Mutations in an antibody Fv against a Lactobacillales ABM domain-containing protein

Target, an ABM domain-containing protein from Lactobacillales (possibly a single domain of it): MIIINVLLKVKEEKREEFLVFVEDLVNKSRQDEGALFYDCLESLDTRNQFMIIENWRDQAAIDKHNATDHLKKFLAEIDPYLSADKELKKVEYQG

Starting Fv, with its heavy chain (HC) and light chain (LC) each numbered sequentially: VH: QVQLKQSDAELVKPGASVKISCKASGYTFTDYLIHWVKQKPEQGLDWIGYIDPDDGTVKYNEKFKDKVTLTADKSSSTASMHLNSLTSEDSAVYFCKRLHYGGSYWGQGTTLTVSS VL: DILMTQSHKFMSTSVGDRVSITCKASQDIVYFLAWYQQKPGRSPKVLIYSGSNRHTGVPDRFTGSGSGTDFTLTISNVQSEDLTDYFCQQDLLQQKTFGVGTKLELK

All complexes were modelled, and the binding outcomes drawn from them are predictions rather than measurements.

Mutant 1. HC Asp31→Lys was made in CDR-H1 of the starting Fv, the first parent, where the aspartate only grazed Glu77 on a target helix. The mutant was a better predicted binder and became the parent. Lys31 lay against Glu77 and formed a salt bridge with it, and HC Lys59 gained a salt bridge to target Asp85. Replacing a negative charge near a glutamate with a long, positive side chain probably accounted for the gain.

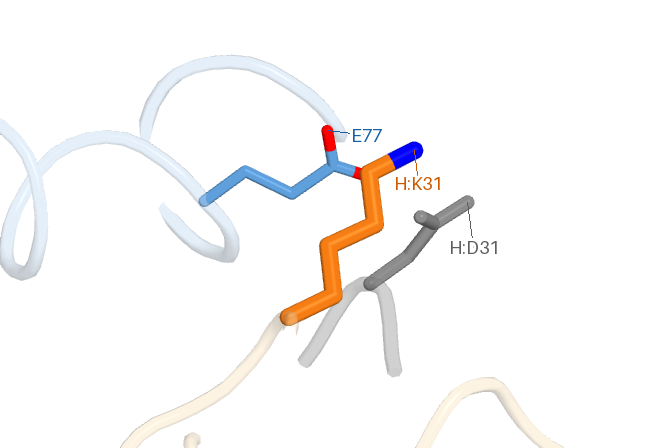
HC Asp31→Lys beside target Glu77, with the old side chain in gray, the new one in orange and target residues in blue. Here and below, any dashes link polar atoms that lie close in one sampled model; the discussion ignores those that don't recur across predictions.

Mutant 2. LC Asn53→Lys changed a CDR-L2 residue that hydrogen-bonded to the backbone of target Asp63 and rested against Asn66, both helical residues. The mutation was predicted to be strongly deleterious and was dropped. The complex could not be modelled reliably, so the lysine's contacts were unknown. A long side chain may have been hard to accommodate against this helix, even with an aspartate nearby.

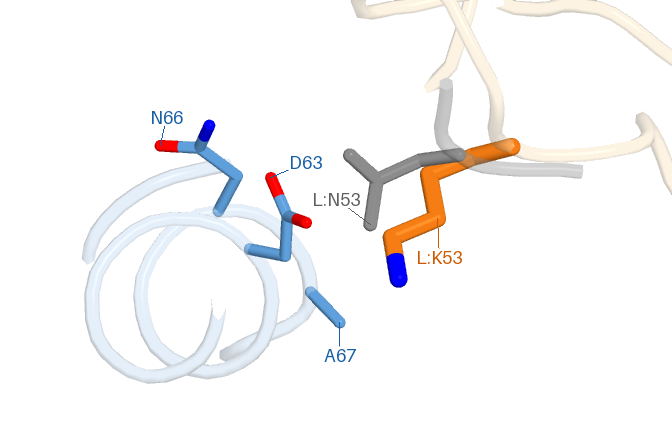
LC Asn53→Lys with target Asp63, Asn66 and Ala67.

Mutant 3. LC Gln94→Arg replaced a CDR-L3 glutamine that touched target Asp79 and Asp85 and hydrogen-bonded to the latter through its own backbone. The modelled interface improved, and this mutant became the parent. Arg94 kept the backbone bond and the Asp79 contact. It also reached along a target loop, touching Ala84, hydrogen-bonding to the Leu82 backbone and forming a salt bridge with Asp85. Elsewhere, the HC Lys59 salt bridge, the close packing of HC Lys31 and a hydrogen bond from LC Tyr49 to target Lys72 were lost. The fit of a positive hydrogen-bond donor to this acidic patch apparently outweighed those losses.

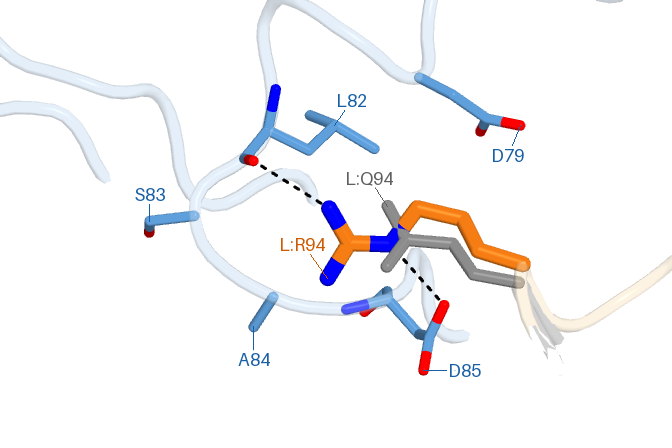
LC Gln94→Arg with target Asp79, Leu82, Ser83, Ala84 and Asp85.

Mutant 4. HC His100→Glu altered a CDR-H3 residue that had only slight contact with target Ala76. The change was predicted to be neutral, and the parent was kept. Glu100 was just as marginal to Ala76, which suggested that this side chain was too little engaged for its charge to matter much.

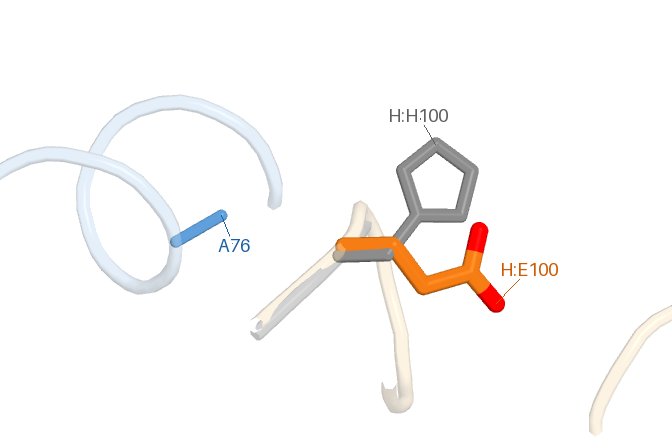
HC His100→Glu near target Ala76.

Mutant 5. HC Tyr32→Trp enlarged a CDR-H1 aromatic residue that lay against target Ala76 and Glu77 and hydrogen-bonded to Glu77. This was a much poorer predicted binder and was not retained. Trp32 still touched both residues but made no hydrogen bond. The tyrosine hydroxyl was probably well placed for the glutamate, and the bulkier indole could not stand in for it.

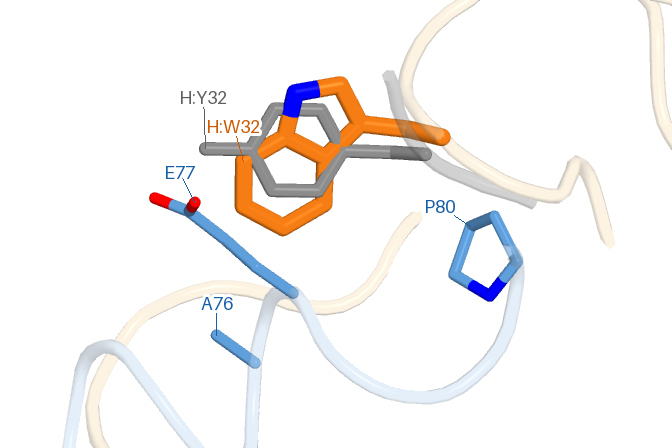
HC Tyr32→Trp with target Ala76, Glu77 and Pro80.

Mutant 6. LC Tyr49→Leu changed a framework residue that rested against target Lys72. The modelled interface deteriorated sharply, so the parent stayed. Leu49 had no consistent contact with the target. Two other hydrogen bonds disappeared as well, from LC Asn53 to the target Asp63 backbone and from the LC Asp91 backbone to target Lys86. An aromatic ring offers a broad face to a lysine side chain, and losing it may have loosened the seating of the light chain more widely.

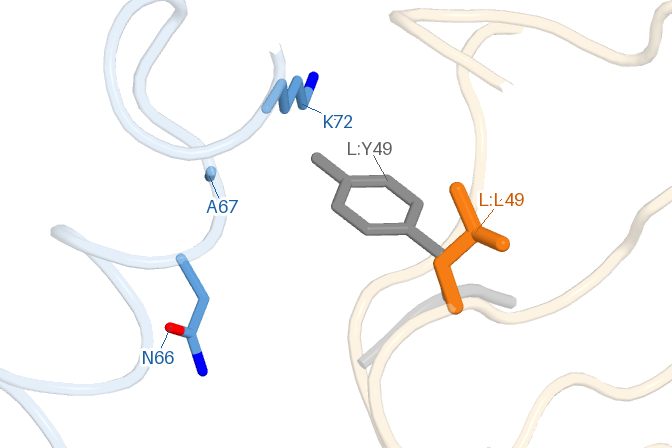
LC Tyr49→Leu with target Asn66, Ala67 and Lys72.

Mutant 7. HC Tyr101→Val replaced a CDR-H3 tyrosine that touched Lys72, Lys73 and Ala76 along a target helix and hydrogen-bonded to Glu77. The mutation was predicted to be deleterious and was discarded. Val101 touched Lys72 and Leu75, but no longer engaged Lys73, Ala76 or Glu77. The branched side chain may have sat less well on the helix around Ala76, although this mutant alone could not show which loss mattered.

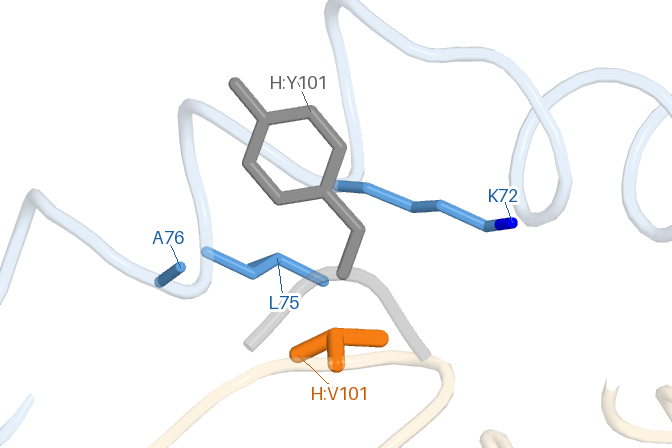
HC Tyr101→Val with target Lys72, Leu75 and Ala76, the old binder being laid onto the new pose.

Mutant 8. LC Ser50→Gly removed a small CDR-L2 side chain that lay against target Asn66. The result was a poorer predicted binder, and the parent was unchanged. Gly50 made no lasting target contact, and the bond from the LC Asp91 backbone to target Lys86 was lost. Glycine probably left a gap beside Asn66 and may also have made the loop more flexible.

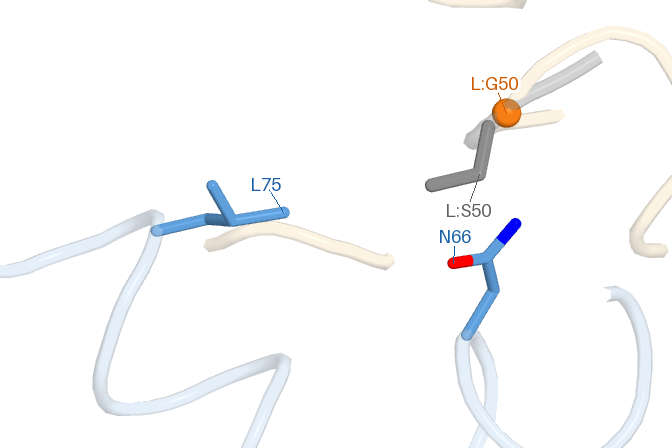
LC Ser50→Gly with target Asn66 and Leu75.

Mutant 9. LC Asn53→Met returned to the CDR-L2 asparagine, which in this parent hydrogen-bonded to the backbone of target Asp63. The modelled interface deteriorated, and the mutation was set aside. Met53 spread over target Asp63, Asn66 and Ala67 without making the hydrogen bond, while LC Ser50 lost its contact with Asn66. Together with mutant 2, this suggested that a longer side chain suited the site poorly, whether charged or hydrophobic.

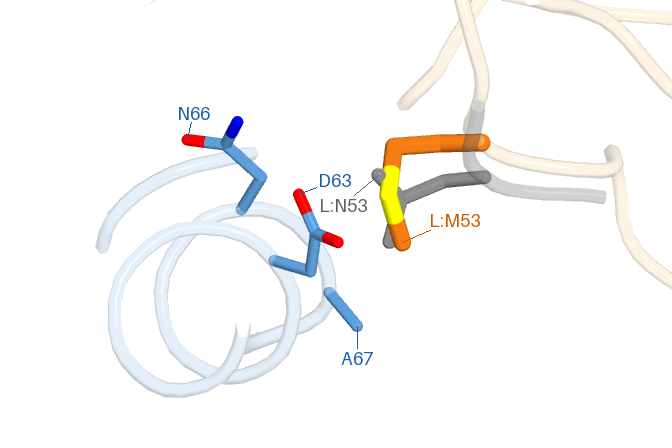
LC Asn53→Met with target Asp63, Asn66 and Ala67.

Mutant 10. HC Lys31→Gly removed the CDR-H1 lysine that formed a salt bridge with target Glu77. Predicted to be deleterious, it was not carried forward. Gly31 merely brushed target Glu77 and Pro80. Glycine carries no charge, so the result suggested that lysine had helped by attracting Glu77, beyond simply removing the original aspartate.

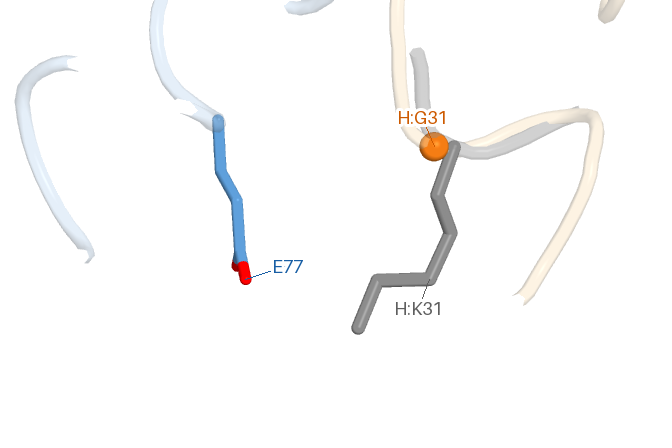
HC Lys31→Gly beside target Glu77.

Mutant 11. LC Val30→Phe + LC Gly51→Ala + LC Leu92→Tyr changed all three light-chain CDRs. Val30 had touched Leu88 and Lys90 on a target strand, Gly51 had no regular target contact, and Leu92 had hydrogen-bonded through its backbone to target Lys86. The combination was predicted to be beneficial and became the parent. Phe30 touched the same residues as the valine, and Ala51 remained off the interface. Tyr92 kept the backbone bond, lay against Lys86 and Leu88 and added a hydrogen bond to the Leu88 backbone. HC Asp52 also gained a salt bridge to target Lys14. Better aromatic coverage of the strand was a plausible reason, but no single mutation could be given the credit.

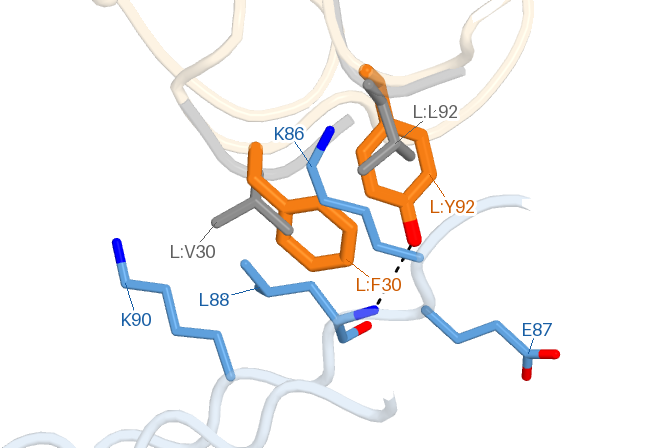
LC Leu92→Tyr and LC Val30→Phe with target Lys86, Glu87, Leu88 and Lys90.

Mutant 12. LC Phe32→His replaced a CDR-L1 ring that bridged target Leu75, Lys86 and Leu88. The mutant was a far poorer predicted binder and was dropped. Of those partners, His32 retained only Leu75, although LC Phe30 picked up a contact with target Lys89. A smaller, more polar ring was probably a weak match for a patch formed by leucines and the aliphatic part of a lysine.

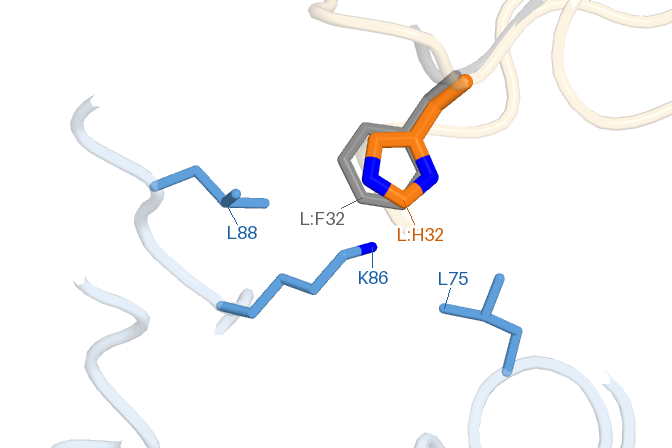
LC Phe32→His with target Leu75, Lys86 and Leu88.

Mutant 13. HC Tyr101→Pro revisited the CDR-H3 tyrosine that touched target Lys72, Lys73 and Ala76 and hydrogen-bonded to Glu77. The modelled interface was about as good as before, and the parent was retained. Pro101 touched Lys72 and Ala76 but made no hydrogen bond, and HC Lys31 came close to the like charge of target Lys73. Neither the aromatic ring nor its bond to Glu77 therefore seemed essential. Proline may have fared better than valine by keeping the Ala76 contact or by stiffening the loop.

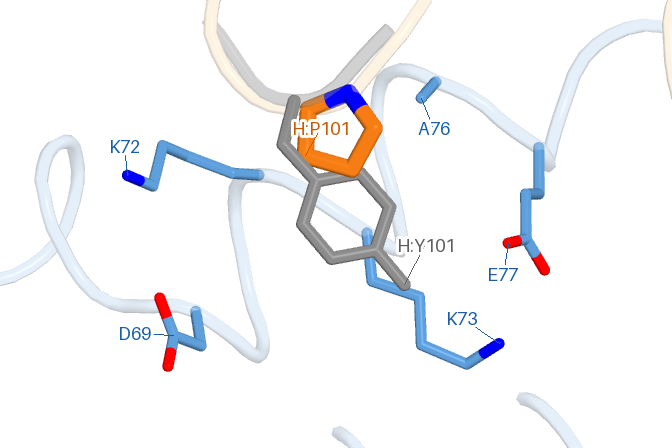
HC Tyr101→Pro with target Asp69, Lys72, Lys73, Ala76 and Glu77.

Mutant 14. LC Asn53→Lys was made again, now in a parent whose asparagine only skimmed target Asp63, Asn66 and Ala67. It was once more predicted to be strongly deleterious and was discarded. Lys53 lay against Asp63 without forming a salt bridge, and LC Tyr49 regained its hydrogen bond to target Lys72. These contacts did not explain so large a drop, though the result agreed with the earlier signs that long side chains fitted poorly here.

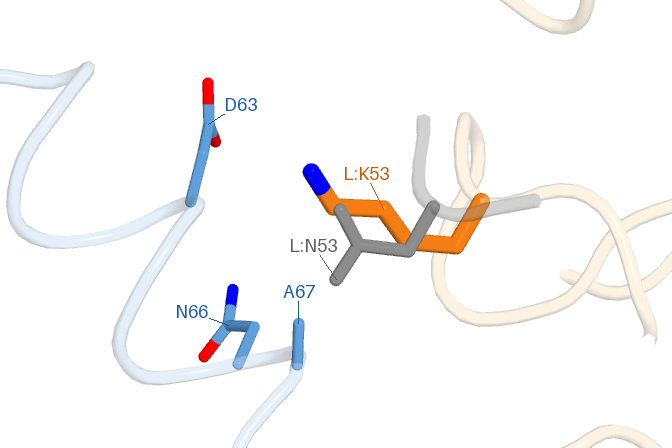
LC Asn53→Lys in the later parent, with target Asp63, Asn66 and Ala67.

Mutant 15. LC Ser52→Asn + LC Tyr92→Gln + LC Arg94→Ile changed one residue in CDR-L2 and two in CDR-L3. Ser52 had hardly reached target Asp63, Tyr92 had engaged Lys86 and Leu88, and Arg94 had contacted Asp79, Leu82, Ala84 and Asp85. The modelled interface deteriorated markedly, and the parent stood. Asn52 gained a hydrogen bond to Asp63, and LC Phe30 touched target Lys89, but Gln92 kept only its backbone bond to Lys86. Ile94 retained its backbone bond and touched Asp79 and Asp85, while losing the salt bridge, the Leu82 hydrogen bond and the Ala84 contact. The CDR-L3 losses probably outweighed the gains, although the effects of the three mutations could not be separated.

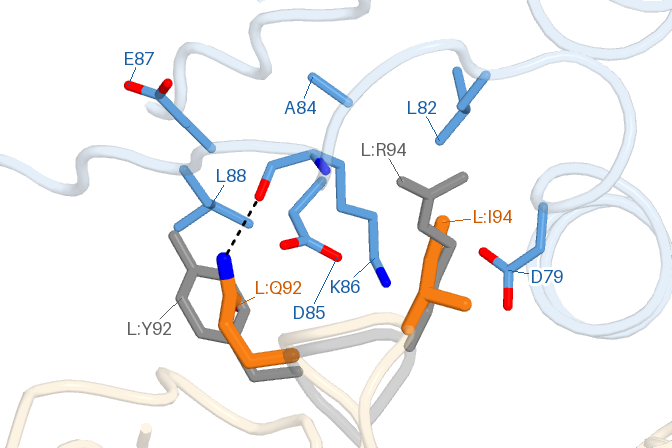
LC Arg94→Ile and LC Tyr92→Gln with target Asp79, Leu82, Ala84, Asp85, Lys86, Glu87 and Leu88.

The best design overall was mutant 11, which carried HC Asp31→Lys + LC Val30→Phe + LC Gly51→Ala + LC Leu92→Tyr + LC Gln94→Arg. It was a far better predicted binder than the starting Fv, and its interface was modelled with confidence.

Final Fv: VH: QVQLKQSDAELVKPGASVKISCKASGYTFTKYLIHWVKQKPEQGLDWIGYIDPDDGTVKYNEKFKDKVTLTADKSSSTASMHLNSLTSEDSAVYFCKRLHYGGSYWGQGTTLTVSS VL: DILMTQSHKFMSTSVGDRVSITCKASQDIFYFLAWYQQKPGRSPKVLIYSASNRHTGVPDRFTGSGSGTDFTLTISNVQSEDLTDYFCQQDYLRQKTFGVGTKLELK

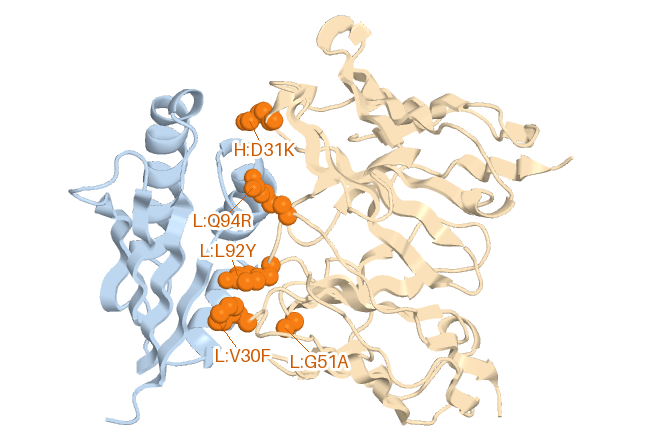
The whole final complex, with the target in pale blue, the binder in pale orange and the side chains that differ from the start as orange spheres.

Against this target, the predictions favored positive side chains facing its acidic residues: lysine at HC 31 for Glu77, and arginine at LC 94 for Asp85 and the adjoining loop. In the final model, HC Asp52, Asp54 and Asp55 supplied the opposite pairing with target Lys11 and Lys14, though none was mutated.

The predictions also favored aromatic residues at the main packing sites. These were tyrosine at HC 32 for target Ala76 and Glu77, tyrosine at LC 49 for Lys72, and phenylalanine at LC 32 for Leu75, Lys86 and Leu88. LC Phe30 and Tyr92 added coverage around target Leu88, but were supported only as part of a combination. Beside target Asp63 and Asn66, the small polar LC Ser50 and Asn53 were preferred. HC 100 tolerated glutamate, and HC 101 tolerated proline but not valine.

The changes to avoid, by these predictions, were long side chains at LC 53, glycine at HC 31 or LC 50, tryptophan at HC 32, leucine at LC 49, histidine at LC 32 and probably the joint loss of LC Tyr92 and Arg94.